Reshaping an antibody against PqqD

The target was coenzyme PQQ synthesis protein D (PqqD) from Spirochaetota, possibly one domain of it: MIKLHSGLGLSEIDGETVILDSRSGRYYALNGTGSRMLALVLEKGSVAAMLEAMSAEYDVPEDVLAKDWDTLRKELSSRNLLESGA

The starting binder was an antibody Fv: VH: QVQLQQSGPELVKPGVSVKISCKASGYDFTDYILYWVKQRPGQGLEWIGWILAAIGLIKYNEKFKGKATLTADTSSSTASMQLSSLTSEDSAVYFCARSQDLSLQYWGQGTSVTVSS VL: DIVLTQSPASLAVSLGQRATISCRASESLYWSGYNYLNWYQQKPGQPPKLLIYRASTLQSGIPARFSGSGSRTDFTLTINPVEADDVATYYCQQIDFQEATFGSGTKLEIK

Folding the sequences together gives this model.
């Protein structure tokens, strides 16, 4: 299950997501596709459900979206923005 | 140490444009939002807009759309604001300021713009 | 648009006494676990200097005689005791990515 660190604040600006990490006071940004992926995985609680919804919405194969998700997940993890599993 | 160094004062005629620069040092330019703030003589502070250089994301105060244009050059860690079609209303000191944690922690020294005929 | 109403517009306080400045927001500033209301000091010819952020957190290097309190819409900056170096204009301010708003300022003088 994907969960953001509780110290993050999110805001949507013109279809993009800006993340404030209140632990450091730094900002990160996601483009429109990354924003949508993050919103859906958090809403649906599963990567599989997010990929299915994204594939239907964008008319793009799930295996392409899965690679995009893996890139995004690695970026979020490398910036310590994800909660460790519990 | 974090520093924001702004370009020097401008004395210009009405109707022209001016470009103010803000060179950042001492931090990762792409990790923070940079704000632009206007202060007319003897008056309070008014935000103009902000830029997040990491993806070129810009937000303007509606009052300044069409007046101000924000850009950033990550290779030189320099943000710029162009003010167009200058009038006497644009005579002010303009600040750049780095936002951290939704506060303006570091400020440039200010750039005075004087519009006179 | 968020409006910040700052009071009083000017304040004269004796050295060693308490100064209190109020800031009222037209909407709650509580977001993502914090009240994002900031206080700045500005002296003539200088840029503003951050004193307090997130309503009550003292910025590094600022003397402990400055303090902030309040939540949601009602906020207070307190200077106690007031010293001669505190003669300045004080601004409250908020940022929420959509806009940034400054109060109209409070001039502090020593009487």
């Amino acid at each position: 299950m994907i969960k953001l660190h509780s110290g993050l604040g999110l805001s949507e600006i013109d279809g993009e997501t800006v993340i404030l990490d209140s632990r450091s006071g730094r900002y990160y940004a996601l483009n429109g596709t990354g924003s949508r992926m993050l919103a859906l995985v958090l809403e649906k609680g599963s990567v599989a459900a997010m990929l299915e919804a994204m594939s239907a919405e964008y008319d793009v194969p799930e295996d392409v979206l899965a690679k995009d998700w893996d890139t995004l997940r690695k970026e979020l993890s490398s910036r310590n923005l994800l909660e460790s599993g519990a | 140490q974090v520093q924001l160094q702004q370009s020097g004062p401008e004395l210009v005629k009405p109707g022209v444009s001016v470009k103010i620069s803000c060179k950042a040092s001492g931090y990762d330019f792409t990790d923070y939002i940079l704000y632009w703030v206007k202060q007319r003589p003897g008056q309070g502070l008014e935000w103009i807009g902000w830029i997040l250089a990491a993806i070129g994301l810009i937000k303007y105060n509606e009052k300044f759309k069409g007046k101000a244009t924000l850009t950033a050059d990550t290779s030189s860690s320099t943000a710029s604001m162009q003010l167009s079609s200058l009038t006497s209303e644009d005579s002010a000191v303009y600040f750049c300021a780095r936002s951290q944690d939704l506060s303006l922690q570091y400020w440039g020294q200010g750039t005075s713009v004087t519009v006179s005929s | 648009d968020i409006v910040l109403t700052q009071s009083p517009a000017s304040l004269a306080v004796s050295l060693g006494q308490r100064a209190t400045i109020s800031c009222r927001a037209s909407e709650s500033l509580y977001w993502s676990g914090y009240n994002y209301l900031n206080w700045y000091q500005q002296k003539p010819g200088q840029p503003p200097k951050l004193l307090i952020y997130r309503a009550s957190t003292l910025q590094s290097g600022i003397p402990a005689r400055f303090s902030g309190s309040g939540s949601r819409t009602d906020f207070t900056l307190t200077i106690n005791p007031v010293e001669a170096d505190d003669v300045a204009t004080y601004y409250c301010q908020q940022i929420d990515f959509q806009e940034a708003t400054f109060g109209s300022g409070t001039k502090l003088e020593i009487k």

The site lay mainly on the target's strands, from Leu8 to Leu30, and their adjoining loops. It offered a hydrophobic patch of Ile13, Val18, Leu20 and Tyr27, a positive charge at Arg26, and accessible backbone around Gly9 and Gly25. Antibody residues are always marked heavy or light here, and all others are the target's. Numbering runs sequentially along each chain.

All structures were computed, and effects on binding were predicted from those models rather than measured. Each variant was built on the current lead, initially the starting antibody, and compared with it.

The first variant combined heavy p.Asp31Glu and heavy p.Lys59Tyr. Heavy Asp31 had formed a salt bridge with Arg26 and a backbone hydrogen bond with Tyr27, while heavy Lys59 had no consistent contact. The modelled interface deteriorated sharply, and both substitutions were dropped. With no reliable pose, there were no contacts to explain why.

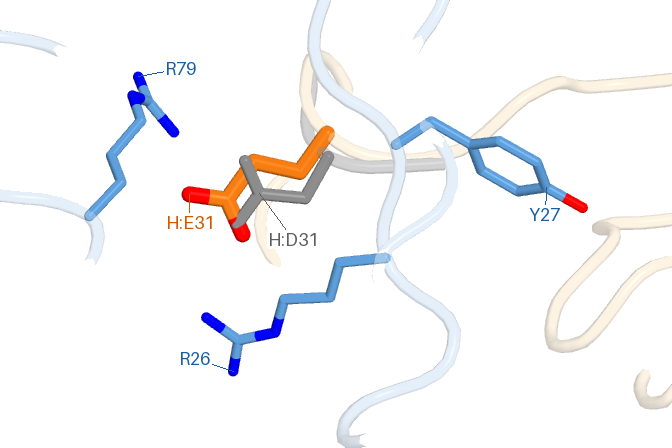
Heavy p.Asp31Glu overlaid on the earlier pose near Arg26 and Tyr27, with the old side chain gray, the new one orange and target residues blue. Only one of the repeated predictions is pictured each time, with dashes for its possible hydrogen bonds; the description keeps to bonds found in a majority of the models.

Next came heavy p.Ile33Glu and light p.Ser32Arg. Heavy Ile33 had rested against Tyr27, and light Ser32 had hydrogen-bonded to the Leu8 backbone. This variant was far less likely to bind, by the model, and was discarded. Its placement was uncertain, but burying a carboxylate against an aromatic ring could have been costly.

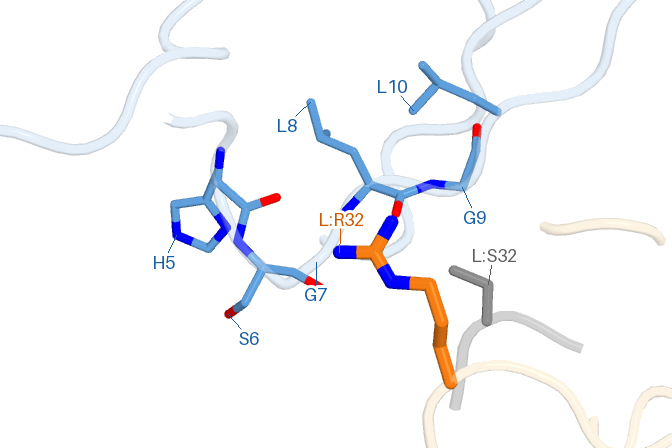
Light p.Ser32Arg overlaid on the earlier pose near Gly7, Leu8 and Gly9.

Heavy p.Asp31Glu returned, at the Arg26 salt bridge, with heavy p.Gln100Ser. Heavy Gln100 had touched Gly25 and hydrogen-bonded to the Ser24 backbone. The pair was predicted to boost binding and became the current lead. Heavy Glu31 kept the aspartate's interactions and also reached Tyr28, while heavy Ser100 bonded to the Gly25 backbone, although light Tyr36 lost Leu20. The longer acid may have fitted better, and its acceptance here cast suspicion on heavy Tyr59 in the first variant.

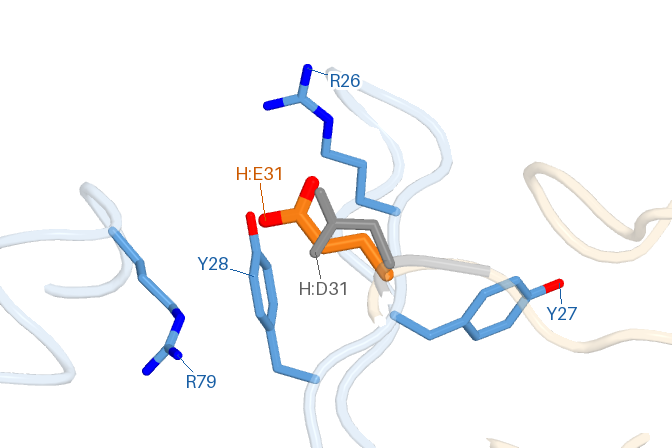
Heavy p.Asp31Glu with Arg26, Tyr27 and Tyr28.

Heavy p.Asp28Thr changed a residue with no regular target contact, while light p.Ser32Leu replaced the serine bonded to the Leu8 backbone. The modelled interface improved, and both were carried forward. Heavy Thr28 remained uninvolved, but light Leu32 lay against Leu8 and Gly9. Elsewhere, heavy Lys59 gained Ile13, light Phe97 gained Leu20, and heavy Asp101 added a hydrogen bond to Tyr27, while packing loosened at Arg26 and Val18. Because glycine has no side chain, leucine could plausibly sit close to the strand, though its contribution was not isolated.

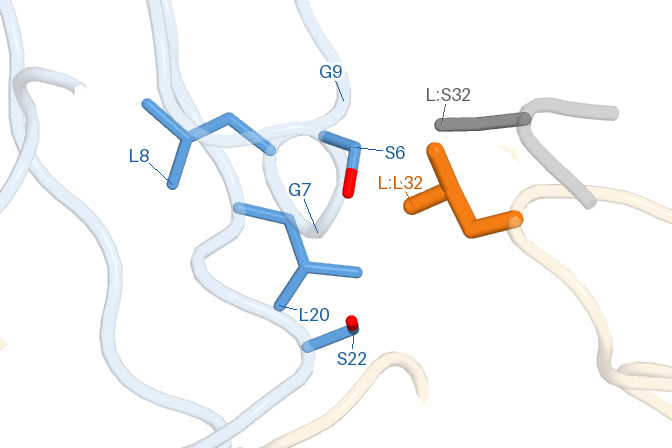
Light p.Ser32Leu with Leu8, Gly9 and Leu20.

Heavy p.Ile58Val shortened a residue that only grazed Ile13, and heavy p.Ser100Gln reversed the substitution beside Gly25. Predicted binding was essentially unchanged, so the current lead stayed. Heavy Val58 brushed Ile13 and Asp14, and heavy Gln100 recovered its bond to the Ser24 backbone. Either polar side chain apparently could find a partner on this turn.

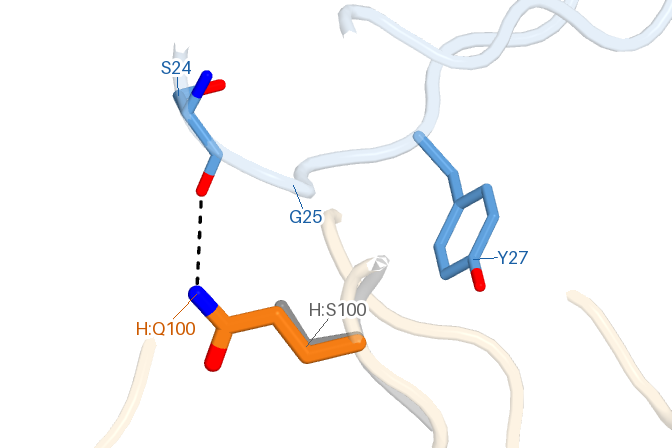
Heavy p.Ser100Gln with Ser24, Gly25 and Tyr27.

Light p.Leu32Asn and light p.Asp96Phe altered the contact with Leu8 and Gly9 and a marginal one with Ser11. They were predicted to diminish binding greatly, and neither was kept. No dependable pose emerged. Asparagine may have sacrificed the leucine's packing, or phenylalanine may have been too large for its surroundings.

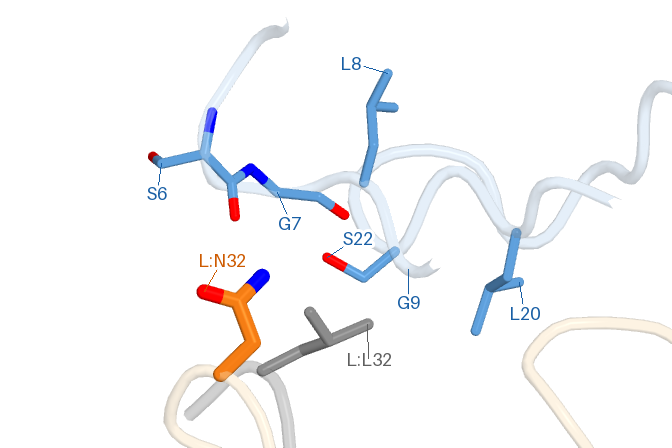
Light p.Leu32Asn overlaid on the earlier pose near Leu8 and Gly9.

Another variant paired heavy p.Ile55Phe with heavy p.Gln105Asp. Heavy Ile55 had touched Glu16 and Ala29, whereas heavy Gln105 had no lasting contact. The result was more likely to bind, by the model, and took over as the current lead. Heavy Phe55 covered Ala29 and Asn31, heavy Glu31 packed against Arg26 and Tyr28, and heavy Leu52 gained Tyr28. The small alanine probably left room for a broad ring. Heavy Asp105 made no steady contact, but an indirect effect remained possible.

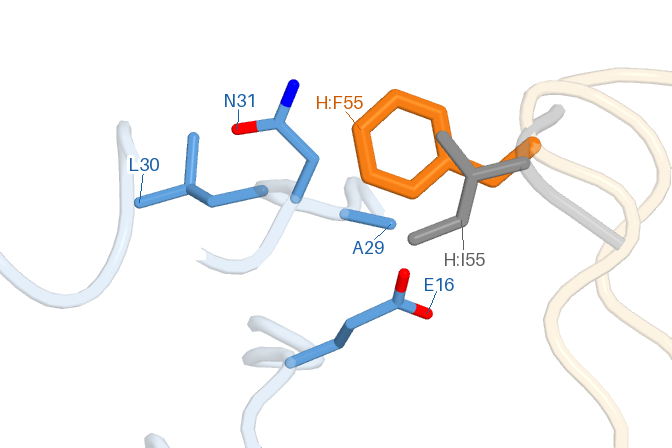
Heavy p.Ile55Phe with Glu16, Ala29 and Asn31.

Heavy p.Phe55Leu then removed the ring over Ala29 and Asn31, while light p.Leu32Phe put one at the contact with Leu8 and Gly9. The modelled interface deteriorated badly, and the variant was set aside. It had no trustworthy pose, so crowding near Gly9 and reduced coverage of Ala29 were only possible explanations.

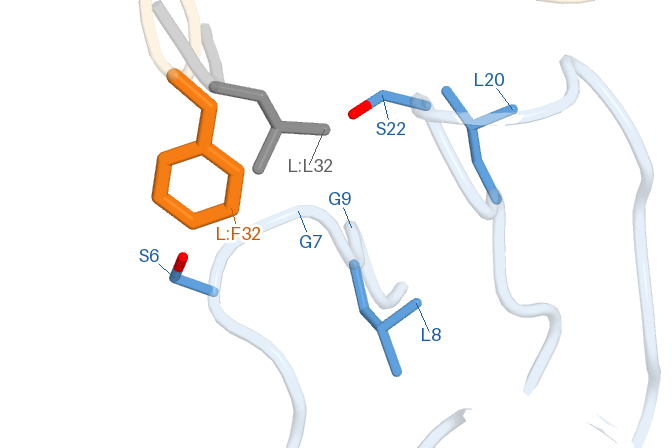
Light p.Leu32Phe overlaid on the earlier pose near Leu8 and Gly9.

Heavy p.Leu52Trp came with light p.Phe97Arg. Heavy Leu52 had lain along Tyr27, Tyr28 and Ala29, and light Phe97 had spanned Ser11, Val18, Leu20 and Tyr27. By the model, binding became much less likely, and both were rejected. The antibody could not be placed with confidence. Arginine presumably brought charge into the hydrophobic patch, and tryptophan may have overfilled the leucine's space.

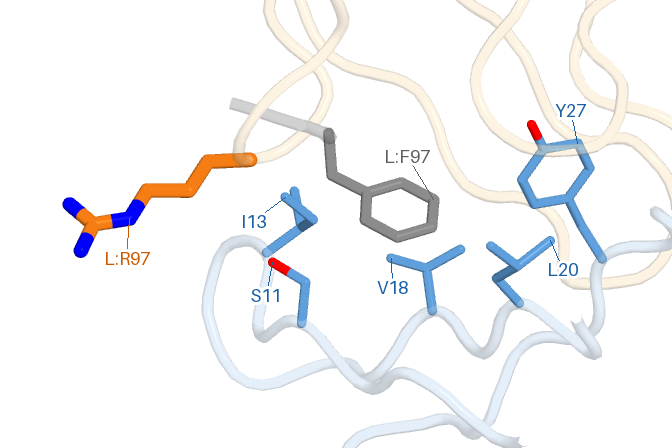
Light p.Phe97Arg overlaid on the earlier pose near Val18, Leu20 and Tyr27.

Heavy p.Ile33His and light p.Trp31Thr replaced side chains resting on Tyr27 and Gly9, respectively. A steep drop in binding was predicted, leaving the current lead in place. The pose was again unresolved. Histidine, like glutamate before it, may have been too polar beside Tyr27, while threonine offered little surface to cover Gly9.

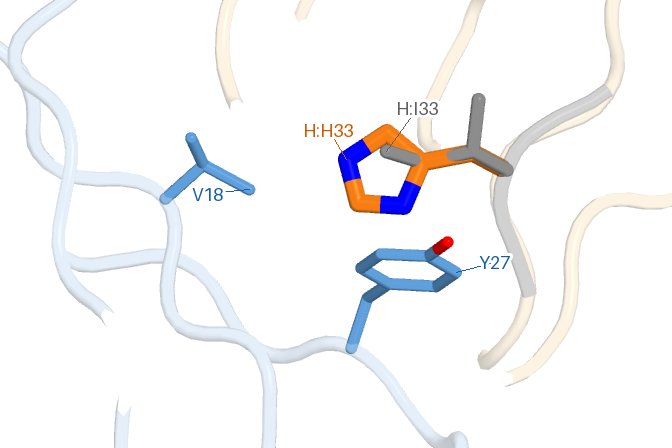
Heavy p.Ile33His overlaid on the earlier pose near Val18 and Tyr27.

Heavy p.Leu52Val and light p.Trp31Phe trimmed the residues on the stretch from Tyr27 to Ala29 and on Gly9. The modelled interface deteriorated greatly, and neither was retained. Light Phe31 still met Gly9, but heavy Val52 only skimmed Val18 and Ala29. Heavy Glu31 lost Tyr28, and hydrogen bonds from heavy Asp101 to Tyr27 and light Gln98 to Glu12 disappeared. Valine seemed too short to reach the strand, though the smaller ring may also have mattered.

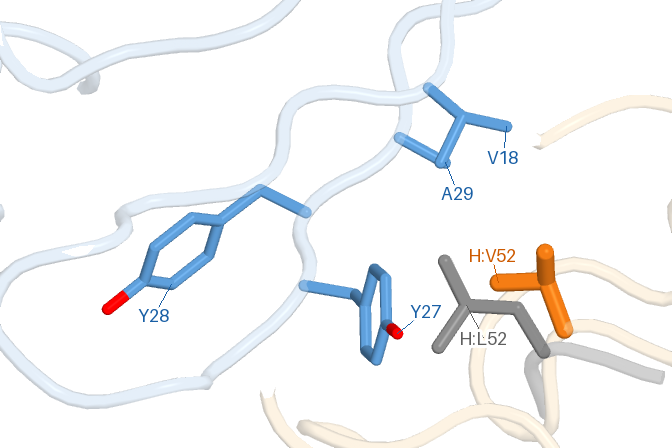
Heavy p.Leu52Val with Val18, Tyr27, Tyr28 and Ala29.

Heavy p.Leu57Phe was tried with heavy p.Asp101Gln. Heavy Leu57 had contacted Ile13, Glu16 and Val18, while heavy Asp101 had packed against Gly25 and used its backbone to bond with Gly25 and Tyr27. The variant was less likely to bind, by the model, and was not adopted. Heavy Phe57 kept the same partners. Heavy Gln101 gained a bond to the Ser22 backbone but lost the one to Tyr27, while light Arg54 and light Gln98 lost theirs to Ser22 and Glu12. The new bond apparently did not repay those losses.

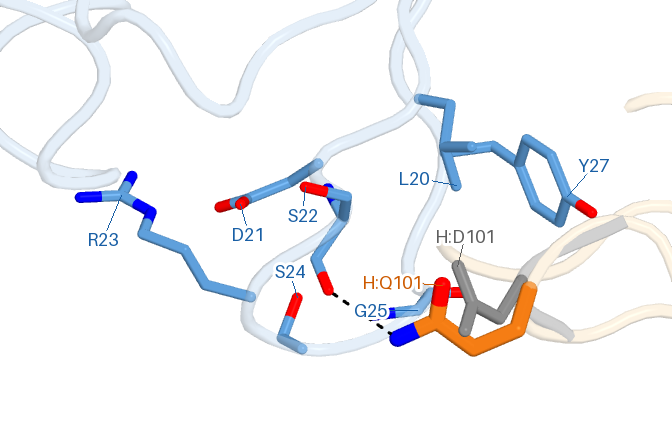
Heavy p.Asp101Gln with Ser22, Gly25 and Tyr27.

Heavy p.Leu102Tyr and light p.Phe97Leu changed two residues that shared Leu20 and Tyr27, with light Phe97 also reaching Ser11 and Val18. This combination was predicted to diminish binding and was dropped. Heavy Tyr102 preserved the leucine's contacts, but light Leu97 held only Val18 and Tyr27. Heavy Asp101 loosened from Gly25 and Tyr27, and light Trp31 left Gly9. A ring on the heavy chain seemingly could not replace the one on the light chain.

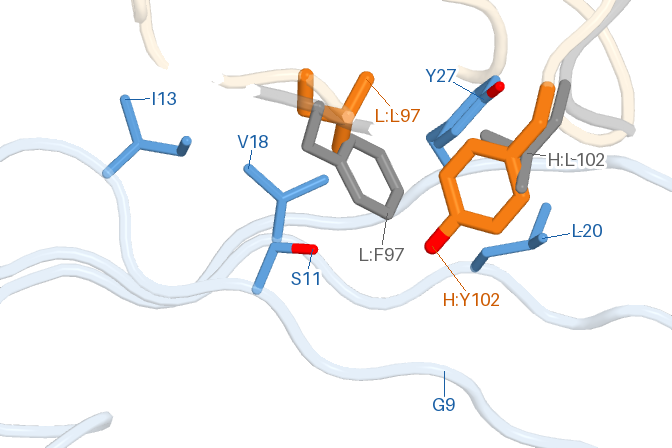
Light p.Phe97Leu and heavy p.Leu102Tyr with Ser11, Val18, Leu20 and Tyr27.

Heavy p.Tyr32Arg and light p.Trp31Tyr replaced the rings against Arg26 and Gly9. The model made binding far less likely, so the current lead stood. Light Tyr31 kept Gly9 and bonded to the Leu10 backbone. Heavy Arg32 touched Gly25 and Arg26, bringing two positive charges together, and heavy chain contacts with Tyr28 and Ile13 were lost. Repulsion was a likely contributor.

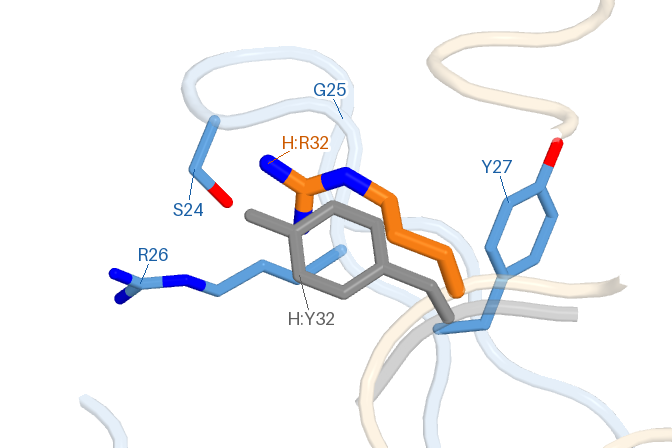
Heavy p.Tyr32Arg with Gly25, Arg26 and Tyr27.

Heavy p.Asp101Asn and heavy p.Leu102Lys altered neighbors that had packed against Gly25 and against Leu20 and Tyr27, respectively. They were predicted to diminish binding severely and were discarded. No convincing pose was found. Lysine's charge probably suited the hydrophobic patch poorly, although losing the acid could also have hurt.

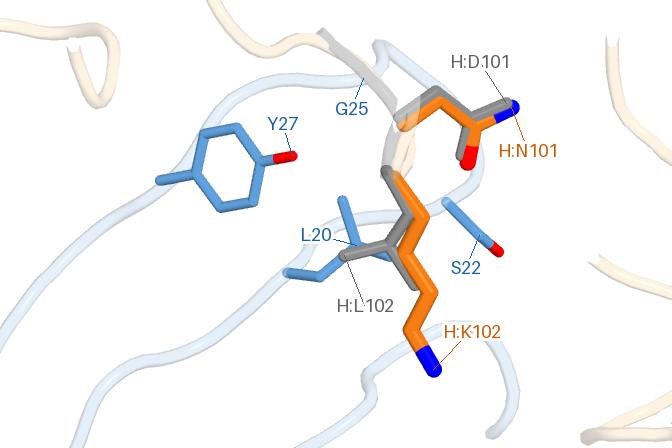
Heavy p.Asp101Asn and heavy p.Leu102Lys overlaid on the earlier pose near Leu20, Gly25 and Tyr27.

Heavy p.Leu57Phe, at the contact with Ile13, Glu16 and Val18, was also paired with heavy p.Leu102Ile, at Leu20 and Tyr27. The modelled interface deteriorated drastically, and neither was kept. This variant lacked a reliable pose, whereas heavy Phe57 had allowed one earlier. That pointed tentatively to isoleucine, which branches closer to the backbone than leucine or tyrosine and may have fitted awkwardly.

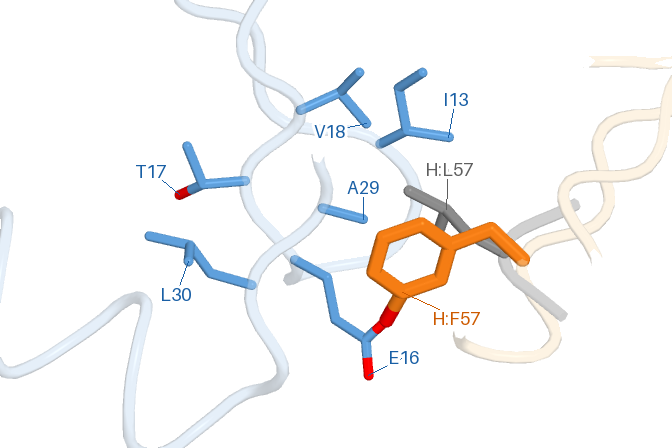
Heavy p.Leu57Phe with Ile13, Glu16 and Val18.

The best design overall carried heavy p.Asp28Thr, p.Asp31Glu, p.Ile55Phe, p.Gln100Ser and p.Gln105Asp, plus light p.Ser32Leu. It had a confidently modelled interface and was far more likely to bind than the starting antibody, by the model.

Its sequence was: VH: QVQLQQSGPELVKPGVSVKISCKASGYTFTEYILYWVKQRPGQGLEWIGWILAAFGLIKYNEKFKGKATLTADTSSSTASMQLSSLTSEDSAVYFCARSSDLSLDYWGQGTSVTVSS VL: DIVLTQSPASLAVSLGQRATISCRASESLYWLGYNYLNWYQQKPGQPPKLLIYRASTLQSGIPARFSGSGSRTDFTLTINPVEADDVATYYCQQIDFQEATFGSGTKLEIK

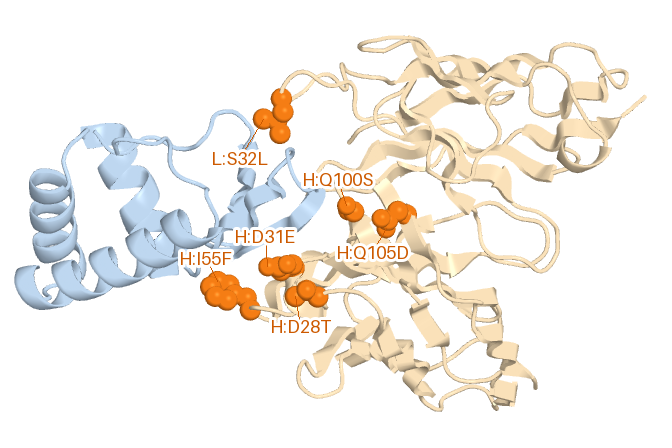
The final complex, with the target pale blue, the binder pale orange and side chains differing from the start as orange spheres.

Since substitutions came in pairs, the lessons for single positions remain inferences. The predictions favor hydrophobic cover for Tyr27 and its surroundings, from heavy Ile33, heavy Leu52, heavy Leu102 and light Phe97, with heavy Trp50 and heavy Leu57 on Ile13. Around that core, they favor an acid at heavy 31 for Arg26, a ring at heavy 55 over Ala29, and light Trp31 and light Leu32 against Gly9. Near Gly25, heavy 100 can be serine or glutamine, while heavy Asp101 is best retained with its backbone hydrogen bonds. They disfavor charged side chains on the hydrophobic patch, a positive charge beside Arg26, and changes in size or branching at the closely fitted leucines.